# Reading an interface: a minibinder against a heme-binding protein

The target is a heme-binding protein from Actinomycetes.

Target sequence: MSQLTLEHAQKLSAAACDKAREIGVAMTVAIVDAGGHLVSLTRMDGAPFVVTEIAIGKAYTAASFGMPTSDVAERFADRVQFTTAIQVATQGRFMLSKGGLPIVADGRTIGGIAASGGTGEQDVTVVQAALT

Starting binder sequence: SNALDKEDVELLMRALINLWKNVKKSGESDSEEPKKLLRAIVKVIKEYTAEEEMELFEKYEKKLEELMNE

This is the structural model for those sequences.
């Protein structure tokens, strides 16, 4: 049965960081397994420490929904009170902003990967490159 | 609309059920921490669920509670 391994997560994280360096933005990259447990966290030199928890929450959210966090955010964009409440109640585990993608193997979500530190578009670019 | 519709409730509650099933598969102990988190999320979803969707929400809520108490 396919499962996210540390070696797989390390390769994805390295690829994401390579892309972040290429576009000139220092980021934090977080990878969680299908149960939302943190597997890998990489903070690039110069990445703001405040984005660490955001990256973890985006990865958690992508794994939980099996969807890009941009899609989840767009679906609930007009429901600010709900999205505020759920982000507070989960202490950031549900983080409804761009930059998280599910990690998929054999048609199943096996985890989530996210980046934070740039614009939402830059964050997406970085994690998409890791998964391509 | 500000209220969660049928598709919203289904998306959210299925994500929670799937998350719980994966937490169990990881061999996590009988810790109350994951259950506490999921129950907090469920309470928020209930608060924002449209009145006409409350039966659907309650069906999912029962299913999740059954799974968490196995």
């Amino acid at each position: 049965m396919s499962q996210l391994t540390l070696e797989h997560a390390q390769k994805l994280s390295a690829a994401a960081c390579d892309k972040a360096r290429e576009i000139g933005v220092a980021m934090t990259v977080a990878i969680v397994d299908a149960g939302g447990h943190l597997v890998s966290l990489t903070r690039m030199d110069g990445a703001p420490f405040v984005v660490t928890e955001i990256a973890i929450g985006k990865a958690y959210t992508a794994a939980s929904f099996g969807m890009p966090t941009s899609d989840v955010a767009e679906r609930f964009a007009d429901r600010v009170q709900f999205t505020t409440a759920i982000q507070v109640a989960t202490q950031g585990r549900f983080m409804l902003s761009k930059g998280g993608l599910p990690i998929v193997a054999d048609g199943r979500t096996i985890g989530g990967i996210a980046a934070s530190g740039g614009t939402g578009e830059q964050d997406v670019t970085v994690v998409q490159a890791a998964l391509t | 609309s500000n209220a969660l519709d049928k598709e919203d409730v289904e998306l959210l509650m299925r994500a929670l059920i799937n998350l719980w099933k994966n937490v169990k598969k990881s061999g996590e102990s009988d810790s109350e921490e994951p259950k506490k988190l999921l129950r907090a999320i469920v309470k928020v979803i209930k608060e924002y669920t449209a009145e006409e969707e409350m039966e659907l929400f309650e069906k999912y809520e029962k299913k999740l509670e059954e799974l968490m108490n196995e």

Every structure and every change in binding described here is computed with a structure prediction model; nothing has been measured in the lab.

## The first loop and helix 1

Q: Trial 1 starts from the starting design, which is the first running best. The replacement is L11→A on the binder's helix 1, where L11 packs against F65, M67 and F76 of the target. Does L11→A confer improved recognition of the target?

A: No, recognition is predicted to worsen, so L11 stays. A11 reaches only the target's R75, and the binder's L4 loses F76. New contacts from binder residues L37 (to Y60) and I45 (to F82) don't make up for this. The likely reason is size: alanine offers much less greasy surface to the target's phenylalanines.

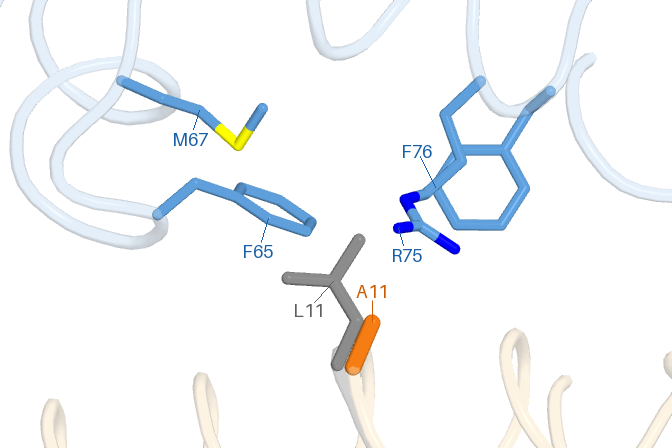
Close-up of L11→A, with the old side chain in gray, the new one in orange and target residues F65, M67, R75 and F76 in blue. Each close-up shows one of several predicted models, with close polar atoms joined by dashes; the text goes by what most predictions agree on, which may be fewer bonds.

Q: Trial 2 moves one helical turn along, to the binder's A15, a small residue resting on the target's F65. The replacement is A15→N. Is binding lost with A15→N?

A: Yes, binding is predicted to decline, and A15 is kept. N15 still touches F65, but elsewhere the binder's D5 loses its salt bridge with R75, L4 loses F76 and I41 loses F94, while I45 gains F82. Asparagine's polar amide is probably a poor match for a phenylalanine ring.

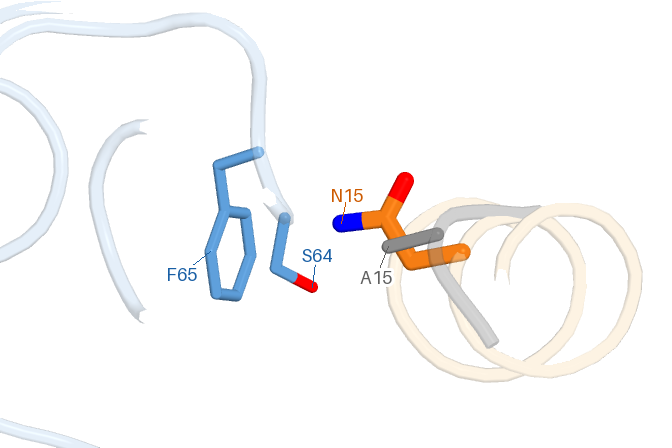
Close-up of A15→N beside target residues S64 and F65.

Q: Trial 3 turns to the loop before helix 1, where the binder's L4 sits against F76 and F82 of the target. The replacement is L4→F. Does it give this binder better affinity for the target than the running best has?

A: No, much poorer affinity is predicted, and L4 remains. The model no longer places the binder with confidence, so there are no new contacts to interpret. Phenylalanine is greasy too, so the trouble may be its larger, rigid ring.

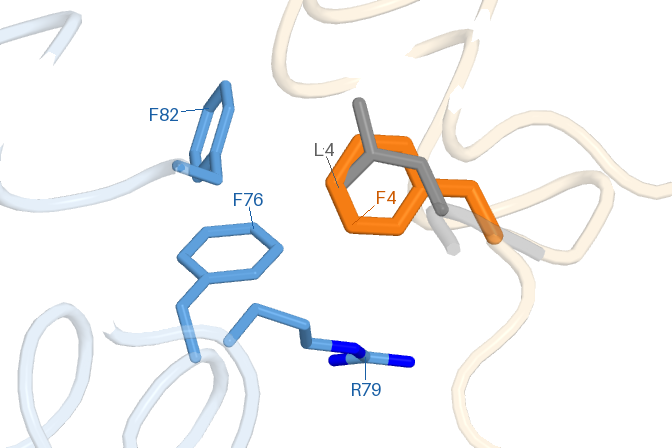
Close-up of L4→F, with target residues F76, R79 and F82.

## Helix 2 and the middle of helix 1

Q: Trial 4 concerns the binder's Y48 on helix 2, which packs against Q81, F82 and A85 of the target. The replacement is Y48→F, which removes only a hydroxyl group. Would the Y48→F variant be preferred over the running best for engaging the target?

A: Yes, it is predicted to bind better, and F48 is carried forward. F48 keeps all three contacts, so they don't explain the gain. Elsewhere, the binder's N2 now packs on R79, and its side chain hydrogen-bonds to the backbone of V80 and Q81. Those contacts may contribute.

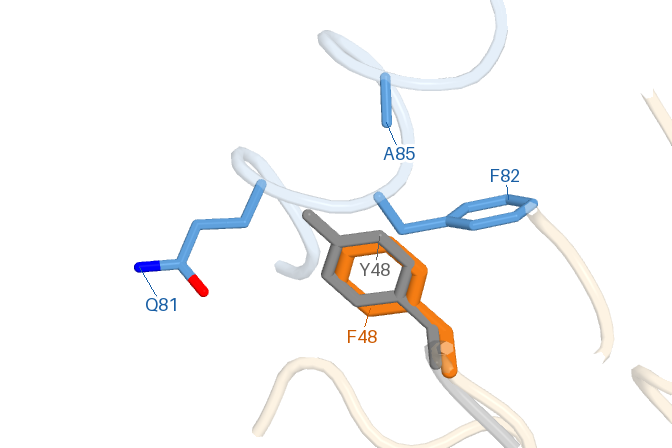
Close-up of Y48→F against target residues Q81, F82 and A85.

Q: Trial 5 makes two replacements at once, N22→Y/L37→F. On the binder's helix 1, N22 packs on the target's A34; on helix 2, L37 packs on T90 and R93. Do these replacements together confer improved recognition of the target?

A: No, recognition is predicted to worsen greatly, and neither replacement is kept. Y22 adds contact with G35 and F37 keeps T90 and R93, but N2 loses its contacts with R79, V80 and Q81. Both new side chains are bulky rings, which may crowd the interface. The pair can't show which one does the harm.

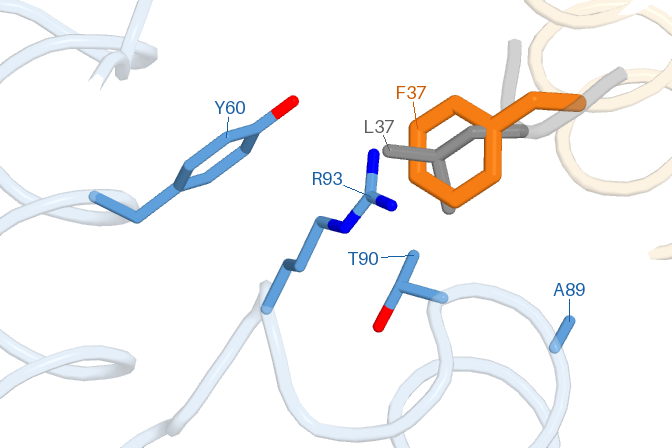
Close-up of L37→F, with target residues Y60, A89, T90 and R93.

Q: Trial 6 returns to helix 1, where the binder's L12 packs among three target phenylalanines, F65, F76 and F82. The replacement is L12→H. Is binding lost with L12→H?

A: Yes, binding is predicted to decline sharply, so L12 stays. No reliable placement of the binder emerges, which leaves no contacts to compare. A plausible reason is polarity: histidine is a poor substitute for leucine in such greasy surroundings.

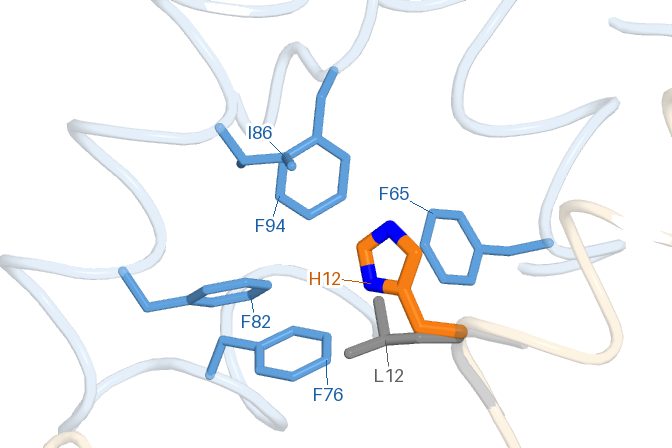
Close-up of L12→H, with target residues F65, F76, F82, I86 and F94.

Q: Trial 7 revisits position 48, where the running best has F48 against the target's Q81, F82 and A85. The replacement is F48→I. Does it give this binder better affinity for the target than the running best has?

A: No, far poorer affinity is predicted, and F48 is retained. I48 touches only F82. N2 also loses its contacts with R79, V80 and Q81, while the binder's L11 gains R75. Isoleucine is smaller than phenylalanine and lacks its ring, so the lost contacts fit the drop, though they don't prove its cause.

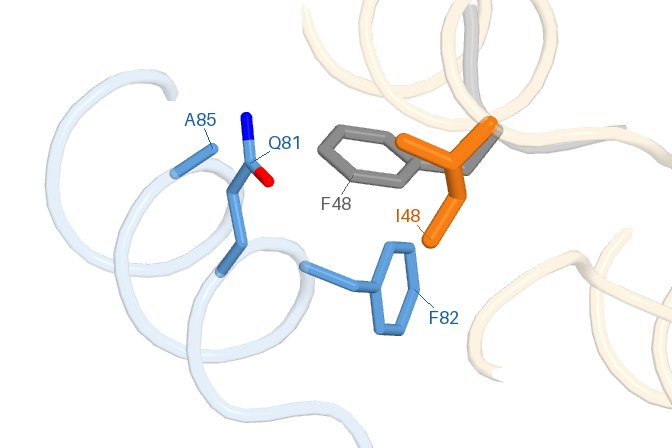
Close-up of F48→I beside target residues Q81, F82 and A85.

## The N-terminus and the faces of both helices

Q: Trial 8 goes to the very start of the binder, where S1 makes only slight contact with D78 and R79 of the target. The replacement is S1→Y. Would the S1→Y variant be preferred over the running best for engaging the target?

A: No, the running best is predicted to bind better, and S1 stays. Y1 packs on Q81, but the neighboring N2 gives up its hydrogen bonds to V80 and Q81 and gains one to D78. The large ring may disturb N2 more than its own new contact repays.

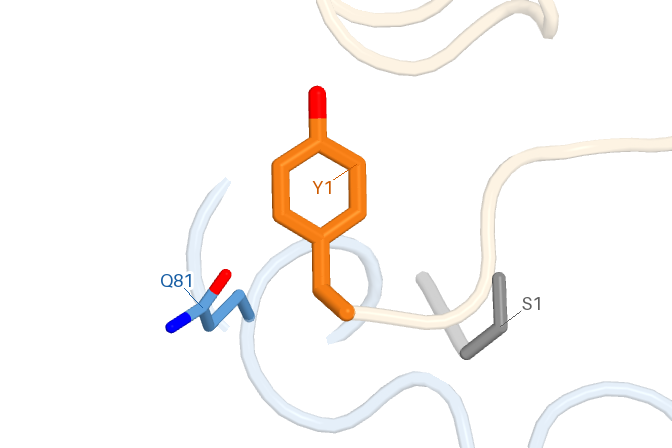
Close-up of S1→Y and target residue Q81.

Q: Trial 9 pairs two replacements on the binder's helix 2, V44→A/F48→Y. V44 packs on F82, A85 and I86 of the target, and F48 on Q81, F82 and A85. Do they confer improved recognition of the target?

A: No, recognition is predicted to worsen, and both are dropped. A44 only grazes F82 and I86, Y48 keeps its contacts, I45 gains F82, and N2 again loses R79, V80 and Q81. F48→Y simply reverses the helpful change of trial 4, so a drop is expected from that alone. What V44→A adds remains unknown.

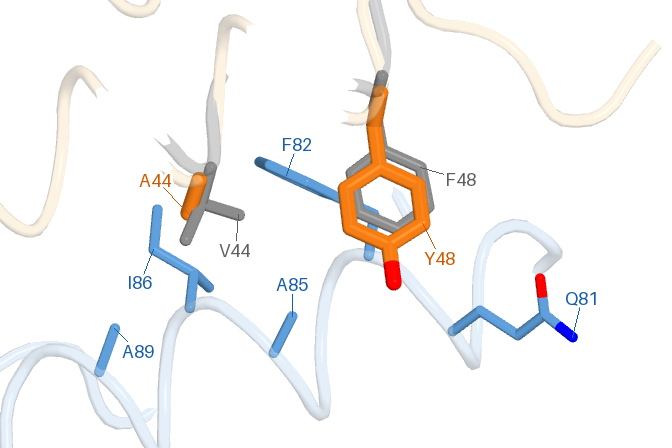
Close-up of V44→A/F48→Y, with target residues Q81, F82, A85, I86 and A89.

Q: Trial 10 replaces the binder's I41 on helix 2, which packs on I86, T90 and F94 of the target. The replacement is I41→A. Is binding lost with I41→A?

A: No, it's predicted to be gained, and A41 joins the running best. This happens although A41 only grazes I86 and T90, and N2 loses its contacts with R79, V80 and Q81. The binder's A40 now packs on A89. Perhaps isoleucine is bulkier than this spot favors, but the contact changes alone don't explain the gain.

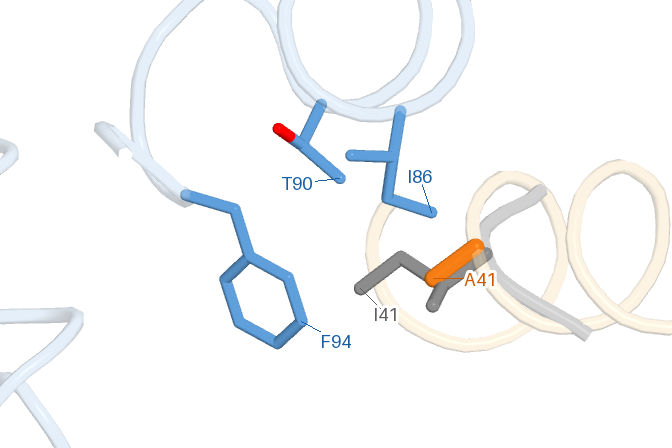
Close-up of I41→A beside target residues I86, T90 and F94.

Q: Trial 11 comes back to the binder's L12, among the target's F65, F76 and F82. The replacement is L12→K. Does it give this binder better affinity for the target than the running best has?

A: No, much poorer affinity is predicted, and L12 is kept. As with histidine here, the model finds no dependable placement. Lysine's positive charge is likely to be costly among three phenylalanines.

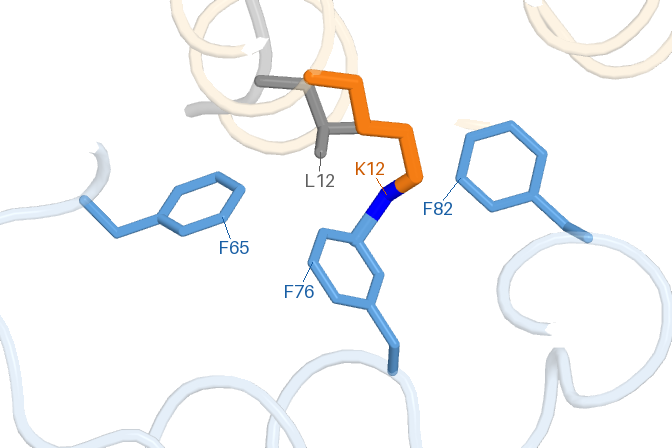
Close-up of L12→K, with target residues F65, F76 and F82.

Q: Trial 12 tests the newly adopted A41, which lightly touches I86 and T90 of the target. The replacement is A41→E. Would the A41→E variant be preferred over the running best for engaging the target?

A: No, the running best is predicted to bind better, and A41 stays. E41 packs more fully on I86 and T90, and N2 regains R79, V80 and Q81. But the binder's L4 loses F76, L16 loses F94 and A40 loses A89. A larger, charged side chain probably suits this greasy spot poorly.

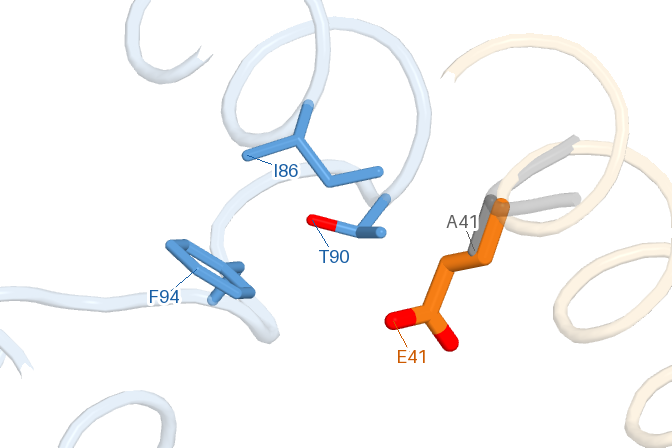
Close-up of A41→E beside target residues I86, T90 and F94.

## Helix 1, its flanking loops and position 48

Q: Trial 13 examines the binder's E7 on helix 1, which forms a salt bridge with the target's R75. The replacement is E7→T. Does it confer improved recognition of the target?

A: No, recognition is predicted to worsen, so E7 remains. T7 still packs on R75 but carries no charge to pair with it, which is the likely reason. The binder's V23 also loses G35.

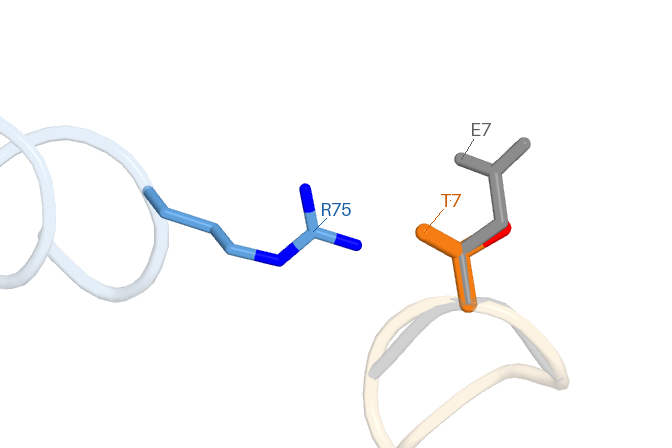
Close-up of E7→T and target residue R75.

Q: Trial 14 looks at the binder's L19, farther along helix 1, packed on G35 and Y60 of the target. The replacement is L19→F. Is binding lost with L19→F?

A: Yes, binding is predicted to decline, and L19 is kept. F19 holds both contacts, and N2 even regains R79, V80 and Q81, so the contacts don't explain the result. The bulkier ring may simply fit less comfortably.

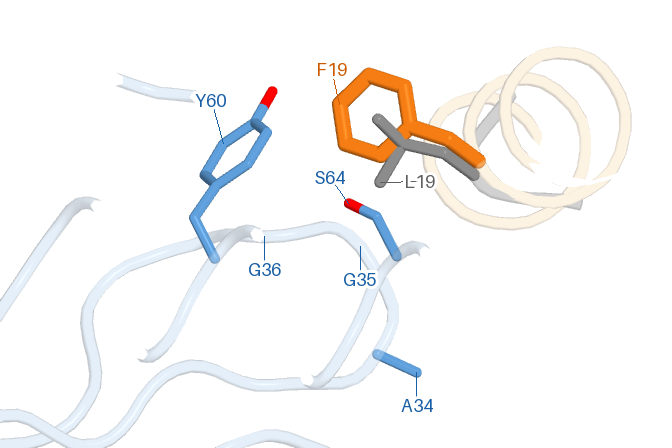
Close-up of L19→F, with target residues A34, G35, G36, Y60 and S64.

Q: Trial 15 combines A15→T/E28→T. In the binder, A15 packs on the target's F65, and E28, in the loop after helix 1, hydrogen-bonds to H37. Do the two replacements give this binder better affinity for the target than the running best has?

A: Yes, better affinity is predicted, and both are carried forward. T15 packs on S64 as well as F65, and L11 gains R75. Against that, T28 has no steady contact, and D5 and E7 lose their salt bridges with R75. Threonine has both a methyl and a hydroxyl group, which may suit F65 beside S64, but the pair doesn't show which replacement helps.

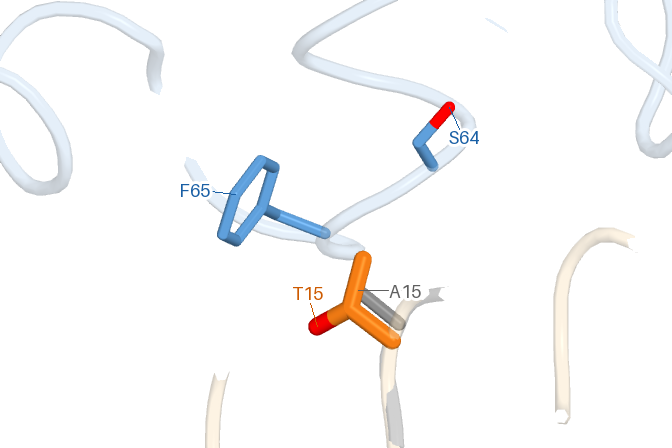
Close-up of A15→T beside target residues S64 and F65.

Q: Trial 16 targets the binder's N2, in the loop before helix 1, packed on the target's R79. The replacement is N2→D. Would the N2→D variant be preferred over the running best for engaging the target?

A: No; neither is predicted to bind better, and N2 stays. D2 packs on R79 and Q81, and its side chain hydrogen-bonds to the backbone of V80 and Q81. A negative charge near an arginine is reasonable chemistry, yet these extra contacts bring no predicted gain.

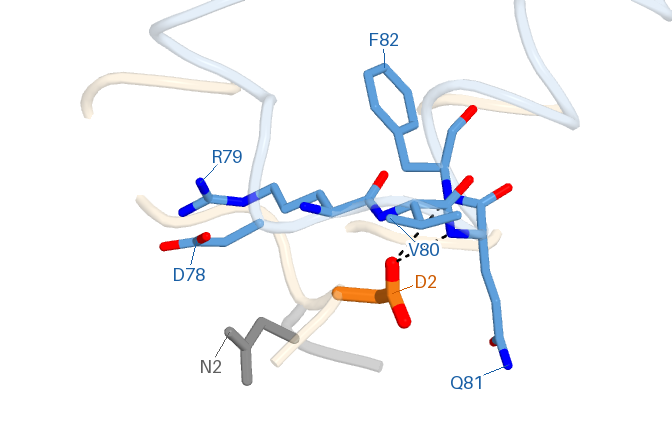
Close-up of N2→D, with target residues D78, R79, V80, Q81 and F82.

Q: Trial 17 returns to E7, which in the running best only grazes the target's R75, its salt bridge having gone in trial 15. The replacement is E7→M. Does it confer improved recognition of the target?

A: No; recognition is predicted to be unaffected, and E7 is kept. M7 grazes R75 just as lightly. With no salt bridge left to lose, removing the charge probably costs little.

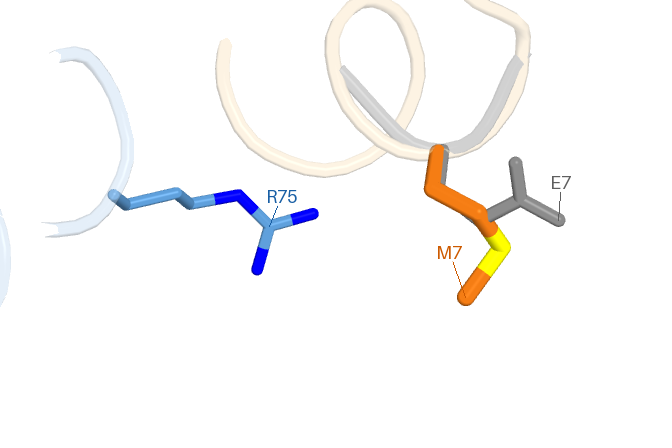
Close-up of E7→M and target residue R75.

Q: Trial 18 replaces the binder's F48, packed on Q81, F82 and A85 of the target, with a small polar residue: F48→N. Is binding lost with F48→N?

A: No, it's predicted to be preserved, though not improved, so F48 stays. N48 touches only F82, while L4 gains R79. Isoleucine also kept only F82 here, yet fared far worse, so the contacts at this position don't explain the difference.

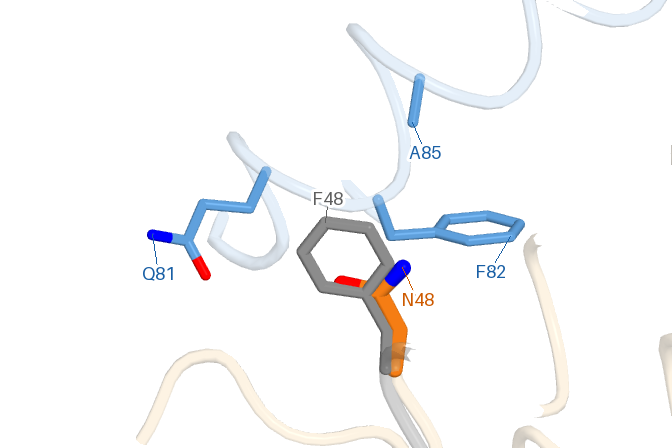
Close-up of F48→N beside target residues Q81, F82 and A85.

## The whole interface

The overall best is the design from trial 15, which carries Y48→F, I41→A and A15→T/E28→T. It is predicted to bind far better than the starting design.

Final binder sequence: SNALDKEDVELLMRTLINLWKNVKKSGTSDSEEPKKLLRAAVKVIKEFTAEEEMELFEKYEKKLEELMNE

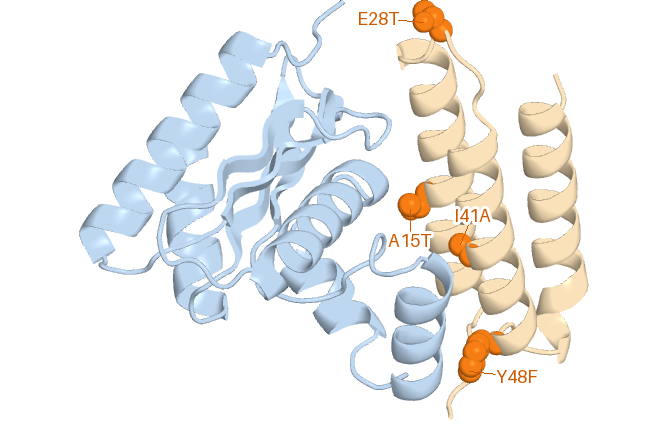
The whole final complex, with the target in pale blue, the binder in pale orange and the side chains that differ from the start as orange spheres.

## What this target wants from a binder

The predictions favor a greasy ridge on helix 1 and the loop before it, facing the target's F65, F76 and F82. Leucine is the best residue tried at binder positions 4, 11, 12 and 19. Position 12 is the strictest: histidine and lysine both fail badly there. Position 11 needs more bulk than alanine, while phenylalanine is too much at 4 and does worse at 19.

On helix 2, position 41 favors small alanine over isoleucine or glutamate. Position 48 prefers phenylalanine to tyrosine and rejects isoleucine, but it tolerates asparagine, so a ring isn't strictly required. V44 packs on F82, A85 and I86, though its own importance is never isolated.

At position 15, asparagine does worse than alanine, while threonine appears in a winning pair whose credit is shared with E28→T. Near the target's R75 and R79, acidic residues make sense: the final model keeps a salt bridge from D8, which is never tested. The value of E7 depends on whether it is actually paired with R75.

The predictions advise against polar or charged groups among the phenylalanines, and against adding large rings without checking the fit. They also warn against counting contacts: N2's come and go without tracking the outcome.